# Side-chain choices for an antibody against a RelE/ParE family toxin

The target was a bacterial RelE/ParE family toxin from a type II toxin-antitoxin system: MNGAATQVASRQYDEDFFRLPLGVQQHVQSKVDAMGARLATFPHYRMKGSNQCRLRVGDYRVIYRFDVANGEIYLVAIGHRREIYLDKT

The starting binder was an antibody Fv with a heavy chain (HC) and a light chain (LC): VH: EVQLVQSGAEVKKPGESLKISCKGSGYDFDDSSLGWVRQMPGKGLEWMGMIVAAYNDINYSPSFQGQVTISADKSITTAYLQWSSLKASDTAMYYCARDADLDDSGALDPWGQGTLVTVSS VL: DIVMTQTPLSSPVTLGQPASISCRSSQSLLTIWGDNLLSWLQQRPGQPPRLLIYKASNRASGVPDRFSGSGAGTDFTLKISRVEAEDVGVYYCMQGLGLPDTFGGGTKVEIK

In silico complex, binder last:
């Protein structure tokens, strides 16, 4: 944990994450881990009109929030950019 | 500077195989989507498919599924478009184009210079 | 597939006069964050396509300000305020929201 953030995933994130191909899972996890290792200095992209951020991993997007003071990342959603940006009523 | 440099023009006969290339530089090739676009003579643009090399994610347009193979070699930052058996109707200009990102715009930038493939008997 | 319909097919224009190109999509290109995933491309004779506009209204780097994009949802417009000789070519709209990516049929801009 020295310099690394605790990752807290929603139930939806975990369900979607583990359905991804294994190579994608590994690449996503590597990117989230790297962000957590420098949480305070990471160039977080805040989505317009939202308290949520996105992390780009190829064509996949991780929707998250973070807390620098507590060293935490809250993983909200994950999906392919062509699917996750659509309004699903 | 981001560049996509394609292999040279090809003249082929029906039934021959072909593999054309697109070499990327100046960006994170592995983690960026790279697409292939066909332009038949005097016609518009048709998206053929795309690849993300980092985890070998390939998506084909339904119109091209099973007709071509998209692949990449990360070690030389090069993507490929490949036919096992060319048809005269494959005569076209073929472009590669990178997903520009531009804040998830879906835009394609830059484009390669194109590879003209001519298939005639 | 999202169908992209461009009008006109051909736009002959006098040098220095404006040109206007319309693009309609078969479904909304609006994302949950309020962005319209519509691009405009220019293809000069004998050249590859070039990105002009992304997200309906943002000019790409190096694109002159005589090019402007507008519209939302399903209806989009590219305008060239003062057509120059170098603007001759075919213009395409493109959607990047849904797979497969799809293009309009193109609009040929030419000097009359």
């Amino acid at each position: 944990m020295n310099g690394a953030a605790t990752q807290v995933a929603s139930r939806q994130y975990d369900e979607d994450f583990f359905r991804l191909p294994l190579g994608v899972q590994q690449h996503v996890q590597s990117k989230v881990d790297a962000m957590g290792a420098r949480l305070a200095t990471f160039p977080h992209y805040r989505m317009k009109g939202s308290n949520q951020c996105r992390l780009r991993v190829g064509d996949y997007r991780v929707i998250y929030r973070f807390d620098v003071a507590n060293g935490e990342i809250y993983l909200v959603a994950i999906g392919h950019r062509r699917e996750i940006y659509l309004d699903k009523t | 500077e981001v560049q996509l440099v394609q292999s040279g023009a090809e003249v082929k006969k029906p039934g021959e195989s072909l593999k054309i290339s697109c070499k990327g530089s100046g960006y994170d090739f592995d983690d960026s989507s790279l697409g292939w676009v066909r332009q038949m003579p005097g016609k518009g643009l048709e998206w053929m498919g795309m690849i993300v090399a980092a985890y070998n994610d390939i998506n084909y347009s339904p119109s091209f599924q099973g007709q071509v193979t998209i692949s990449a070699d990360k070690s030389i930052t090069t993507a490929y478009l490949q036919w096992s058996s060319l048809k005269a109707s494959d005569t076209a200009m073929y472009y590669c184009a990178r997903d520009a990102d531009l804040d998830d715009s879906g835009a394609l930038d830059p484009w390669g210079q194109g590879t003209l493939v001519t298939v005639s008997s | 597939d999202i169908v992209m319909t461009q009008t006109p097919l051909s736009s002959p224009v006098t040098l220095g006069q404006p040109a206007s190109i319309s693009c309609r999509s078969s479904q909304s290109l609006l994302t949950i964050w309020g962005d319209n995933l519509l691009s405009w491309l220019q293809q000069r004779p004998g050249q590859p396509p070039r990105l002009l506009i992304y997200k309906a209204s943002n000019r790409a780097s190096g694109v002159p300000d005589r090019f402007s994009g507008s519209g939302a949802g399903t209806d989009f417009t590219l305008k060239i305020s003062r057509v120059e000789a170098e603007d001759v070519g075919v213009y395409y709209c493109m959607q990047g929201l849904g797979l497969p990516d799809t293009f309009g049929g193109g609009t040929k801009v030419e000097i009359k």

Numbering is sequential along each chain, and residues without an HC or LC label belong to the target. All structures and binding changes described here were predicted by computation, not observed in an experiment.

The site was rich in arginine, with R54, R56 and R61 on strands and R81 and R82 in a loop. That loop also carried Y85 and L86, which faced the LC, while a helix presented H27 and K31 to the HC.

## The helix and the arginine-rich surface

As a result of HC D31E, HC A54G and LC G98A together, predicted affinity rose over the start. In CDR-H1, HC E31 kept the salt bridge to K31 and the hydrogen bond to the G58 backbone, but lost bonds to H27 and R56. HC G54 in CDR-H2 only grazed H27, where alanine had packed, and LC A98 in CDR-L3 gave up a backbone bond to R82. Elsewhere, HC D99 gained a salt bridge to R82, and HC Y55 shifted toward V57 and G58. No substitution could be credited alone. All were carried forward as the baseline, the best design so far.

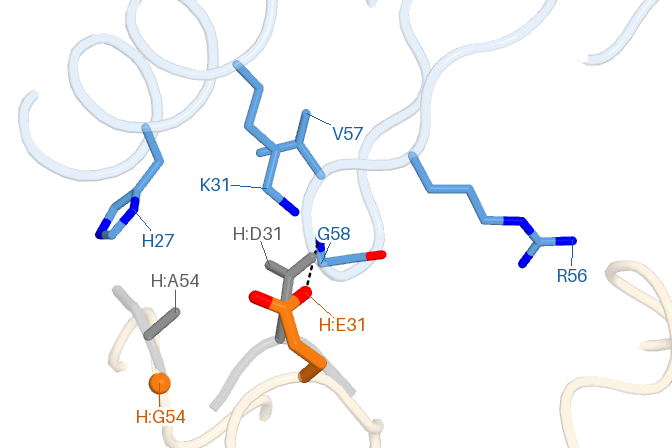
HC D31E and HC A54G near target H27, K31 and G58, with old side chains gray, new ones orange and target residues blue. Only one of the repeated predictions is pictured each time, with dashes for its possible hydrogen bonds; some don't hold up in repeat predictions, and the text doesn't count them.

Next to the baseline, the variant with HC D104Q, LC T31V and LC D101W was predicted to bind far worse. HC D104 in CDR-H3 had paired with R54, R56 and R61, LC T31 had rested against Y85, and LC D101 had paired with R82. The variant could not be placed reliably. Removing acids from so basic a site was a plausible cause, though the substitutions were not separated.

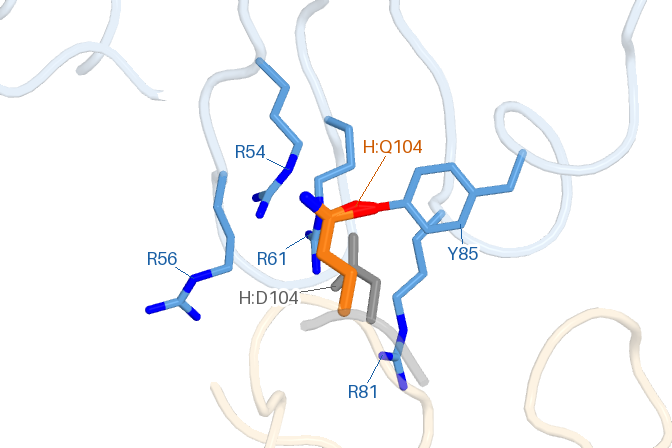
HC D104Q among target R54, R56, R61, R81 and Y85.

For HC Y55L, HC D99H and LC A98Q versus the baseline, the prediction was weaker binding. HC L55 touched V24 and H27 but lost the tyrosine's hold on V57 and G58. HC H99 in CDR-H3 traded salt bridges with R81 and R82 for a hydrogen bond to R82. New packing of LC Q98 against L86 apparently did not compensate.

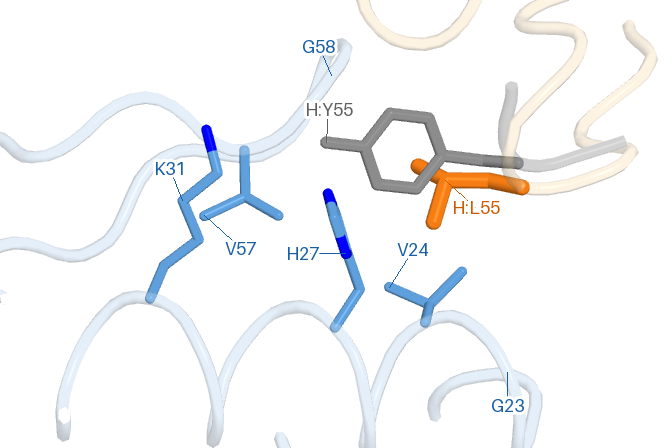
HC Y55L beside target V24, H27, V57 and G58.

With HC E31D, HC G54A and LC L97G, predicted affinity was essentially neither gained nor lost, and the baseline stood. HC D31 still paired with K31 but lost the G58 bond, and HC A54 made no lasting contact. LC G97 gave up the leucine's packing on L86, while LC L30 gained a backbone bond to D87. Losses and gains may have cancelled.

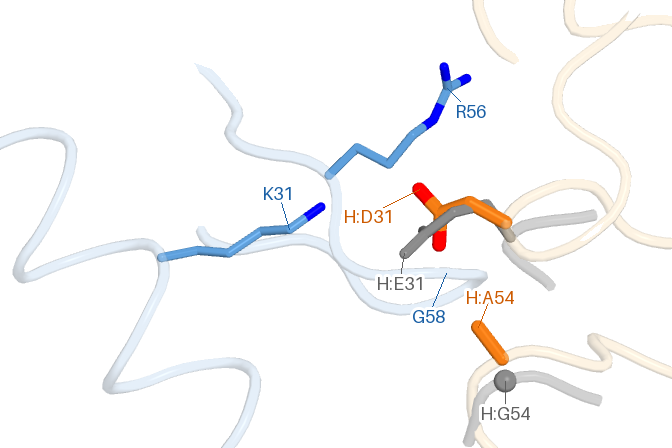
HC E31D and HC G54A near target K31, R56 and G58.

## CDR-H2 and CDR-H3 along the strands and helix

Compared with the baseline, the HC N59R variant was predicted to bind better, and it became the new baseline. The CDR-H2 asparagine had scarcely reached H80, whereas arginine lay against it and hydrogen-bonded to Y60. Its length probably supplied the missing reach, despite adding positive charge against a basic target.

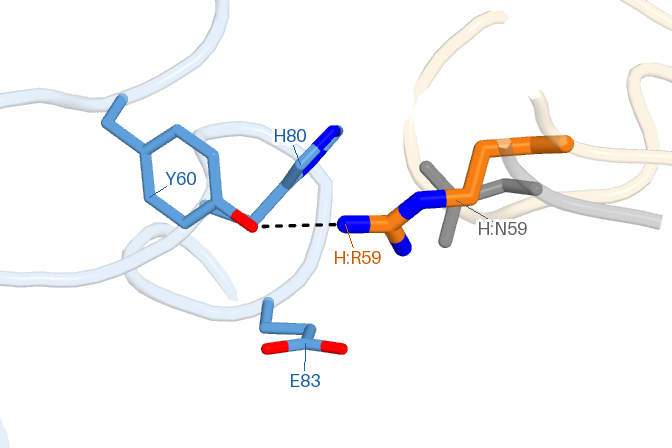
HC N59R beside target Y60, H80 and E83.

HC D104R, set against this baseline, came out far worse in predicted binding. Aspartate had bridged R54, R56 and R61 and hydrogen-bonded to Y85. The variant gave no trustworthy pose, but an arginine here would likely be repelled by that cluster.

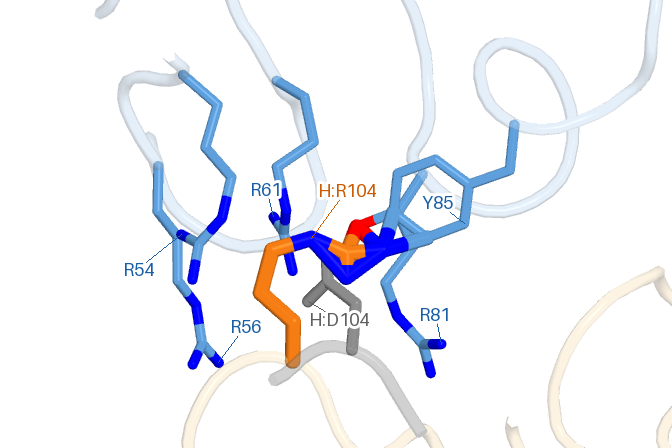
HC D104R among target R54, R56, R61 and Y85.

HC Y55N led to a loss of predicted affinity. Asparagine contacted V24 and hydrogen-bonded to H27, but no longer engaged V57 or G58. A polar bond to the helix seemed a poor exchange for the tyrosine's packing and its bond to the G58 backbone.

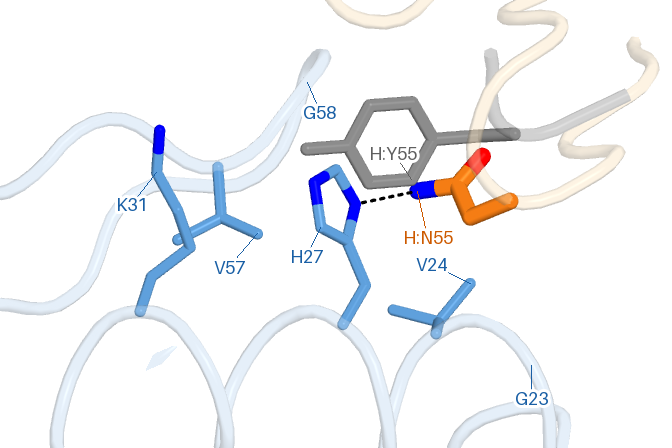
HC Y55N beside target V24, H27, V57 and G58.

Next to the baseline, the HC Y55V variant was expected to bind far worse. Valine touched only V24, leaving H27, V57 and G58, and HC E31 lost its salt bridge to K31. A short, branched side chain apparently could not span the surface the ring had covered.

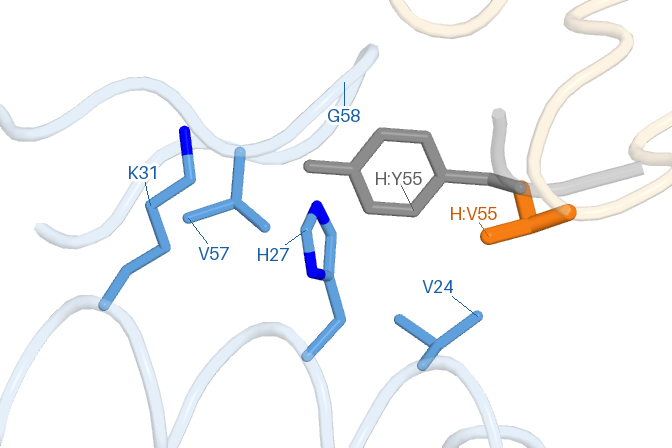
HC Y55V with target V24, H27, K31, V57 and G58.

## The CDR3 loops around R82 and R54

For LC L99I versus the baseline, predicted binding was about equal, so leucine stayed. Both isomers lay against R82 from CDR-L3, suggesting that either hydrophobic shape served. LC G96 lost its backbone bond to R82 at no evident cost.

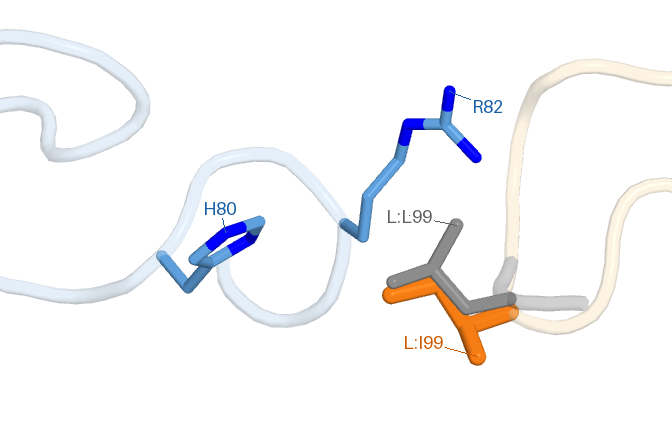
LC L99I near target H80 and R82.

As a result of HC D103Y, modelled affinity fell. This CDR-H3 aspartate had hydrogen-bonded to Y45 and paired with R54. Tyrosine merely packed against Y45, and neighbouring HC D104 lost its bridge to R56. Aromatic bulk seemed unable to replace the charge.

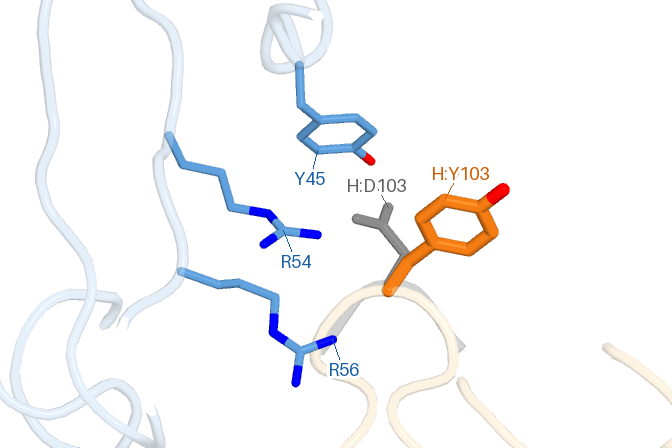
HC D103Y beside target Y45, R54 and R56.

Relative to the baseline, the HC D104P variant was predicted to bind far worse, and no reliable complex emerged. Proline could offer neither the aspartate's salt bridges nor its hydrogen bond to Y85, and may have distorted the loop. Together with the arginine result, this pointed to a need for negative charge here.

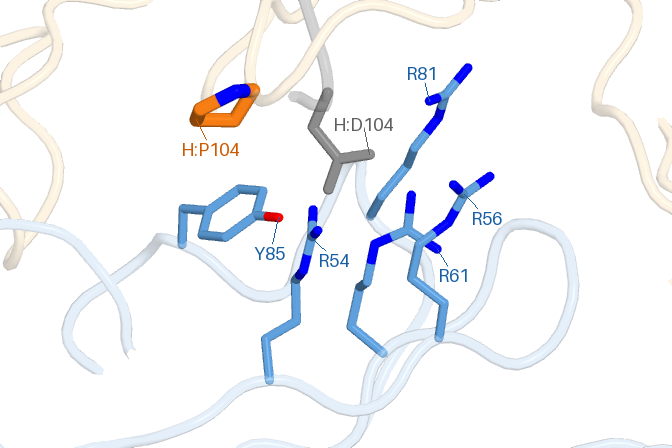
HC D104P among target R54, R56, R61 and Y85.

## CDR-H1 and CDR-L3

HC S32I, set against the baseline, came out better in predicted binding and was carried forward. Neither serine nor isoleucine at this CDR-H1 position touched the target consistently, so direct contacts did not explain the gain. HC D104 switched a salt bridge from R56 to R81, hinting at an indirect effect on loop position.

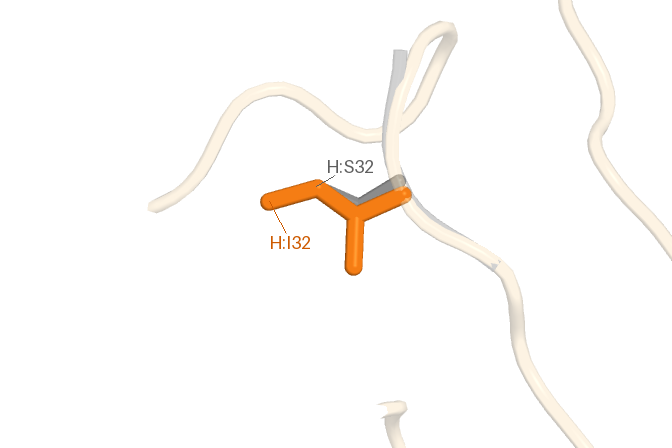
HC S32I, with no target residue close enough to be drawn.

With LC D101S, computed affinity stayed about level, and the baseline kept its aspartate. The salt bridge to R82 became a hydrogen bond, and the LC A98 backbone also bonded to that arginine. Neutral polar contacts appeared sufficient in this part of CDR-L3.

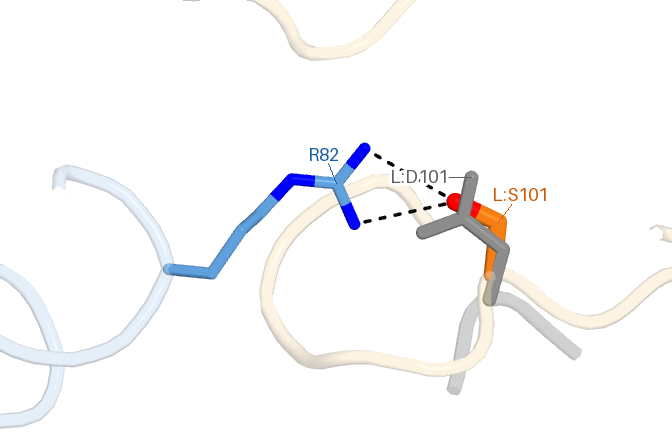
LC D101S beside target R82.

## From H80 across the strands

Next to the baseline, the HC R59Y variant was predicted to bind far worse. Tyrosine kept neither the bond to Y60 nor the packing on H80. Links from HC Y55 to the G58 backbone, HC D57 to H80 and HC D104 to R81 also disappeared. The flexible arginine may have helped seat the surrounding loops in a way a rigid ring could not.

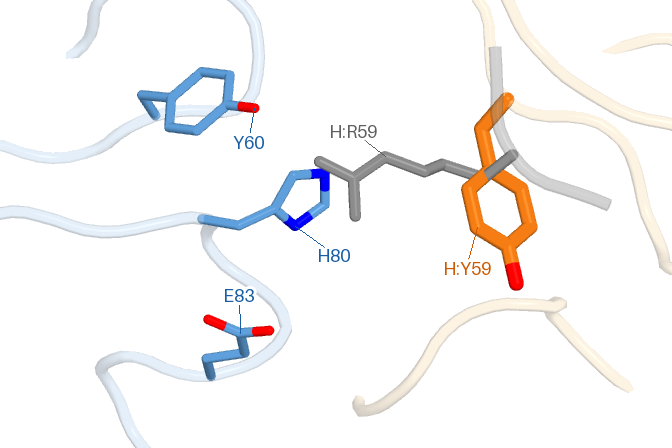
HC R59Y near target Y60, H80 and E83.

For HC Y55A versus the baseline, the prediction was far weaker binding. Alanine touched V24 and H27 but not V57 or G58, and HC D57 lost its bond to H80. Every replacement tried for HC Y55 had let go of V57 and G58, suggesting that the tyrosine's reach mattered.

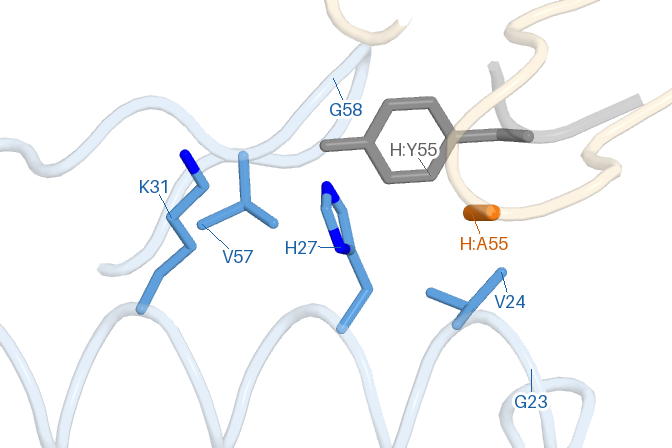
HC Y55A beside target V24, H27, V57 and G58.

HC D57L brought a large loss of predicted affinity. This CDR-H2 aspartate had sat close to the like-charged target D59, but had also hydrogen-bonded to H80. The leucine variant had no dependable pose to inspect. Possibly the polar bond was worth more than any relief from repulsion.

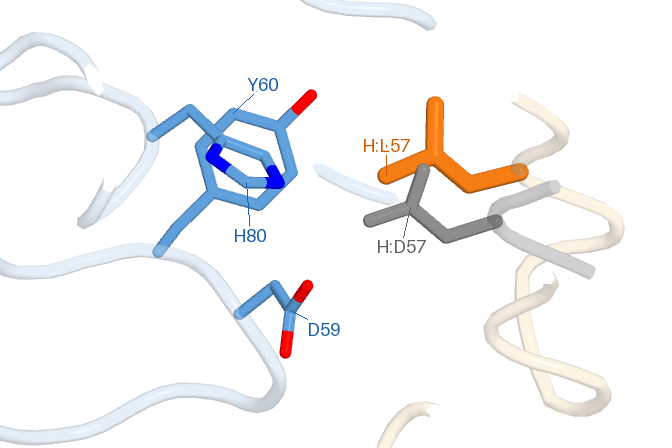
HC D57L near target D59, Y60 and H80.

Compared with the baseline, the variant with HC D101Y, HC D103W and LC G96Q was predicted to bind far worse. HC D101 had paired with R56, HC D103 had engaged R54 and Y45, and the LC G96 backbone had bonded to R82. The new contacts were uncertain. Swapping acids for bulky rings probably hurt, although the LC substitution could also have contributed.

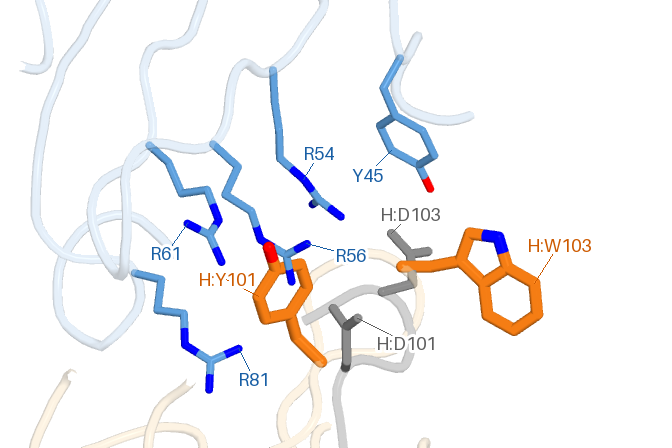
HC D101Y and HC D103W laid onto the baseline pose, near target Y45, R54 and R56.

## The whole interface

The best design carried HC D31E, HC S32I, HC A54G, HC N59R and LC G98A, and was predicted to bind far better than the start, with a confidently modelled interface.

Its sequence was: VH: EVQLVQSGAEVKKPGESLKISCKGSGYDFDEISLGWVRQMPGKGLEWMGMIVAGYNDIRYSPSFQGQVTISADKSITTAYLQWSSLKASDTAMYYCARDADLDDSGALDPWGQGTLVTVSS VL: DIVMTQTPLSSPVTLGQPASISCRSSQSLLTIWGDNLLSWLQQRPGQPPRLLIYKASNRASGVPDRFSGSGAGTDFTLKISRVEAEDVGVYYCMQGLALPDTFGGGTKVEIK

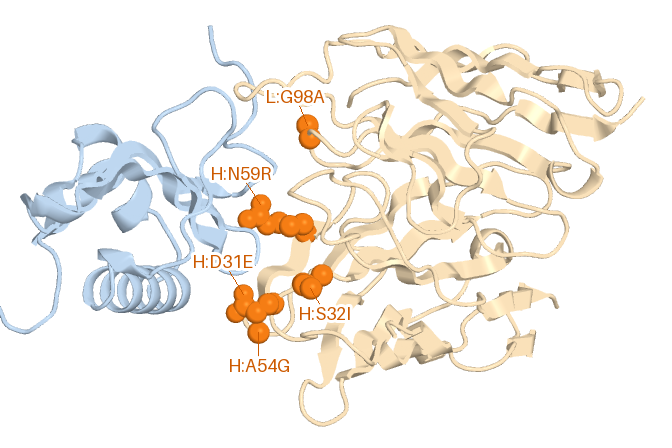
The final complex, with the target pale blue, the binder pale orange and side chains that differ from the start as orange spheres.

The predictions favored an acidic CDR-H3 facing the target's arginines, most clearly HC D104 and HC D103, with HC D99 and HC D101 also forming salt bridges. In CDR-H2 they favored tyrosine at HC 55 to reach V57 and G58, aspartate at HC 57 beside H80, and arginine at HC 59 against Y60 and H80. Isoleucine at HC 32 helped without steady contact. LC T31, LC I32, LC W33 and LC L97 covered the Y85 and L86 patch, though none was tested alone, and the contacts with R82 tolerated isoleucine at LC 99 or serine at LC 101.

The changes to avoid, on these predictions, were arginine or proline at HC 104, aromatic rings at HC 103 or HC 59, leucine at HC 57, and smaller side chains at HC 55.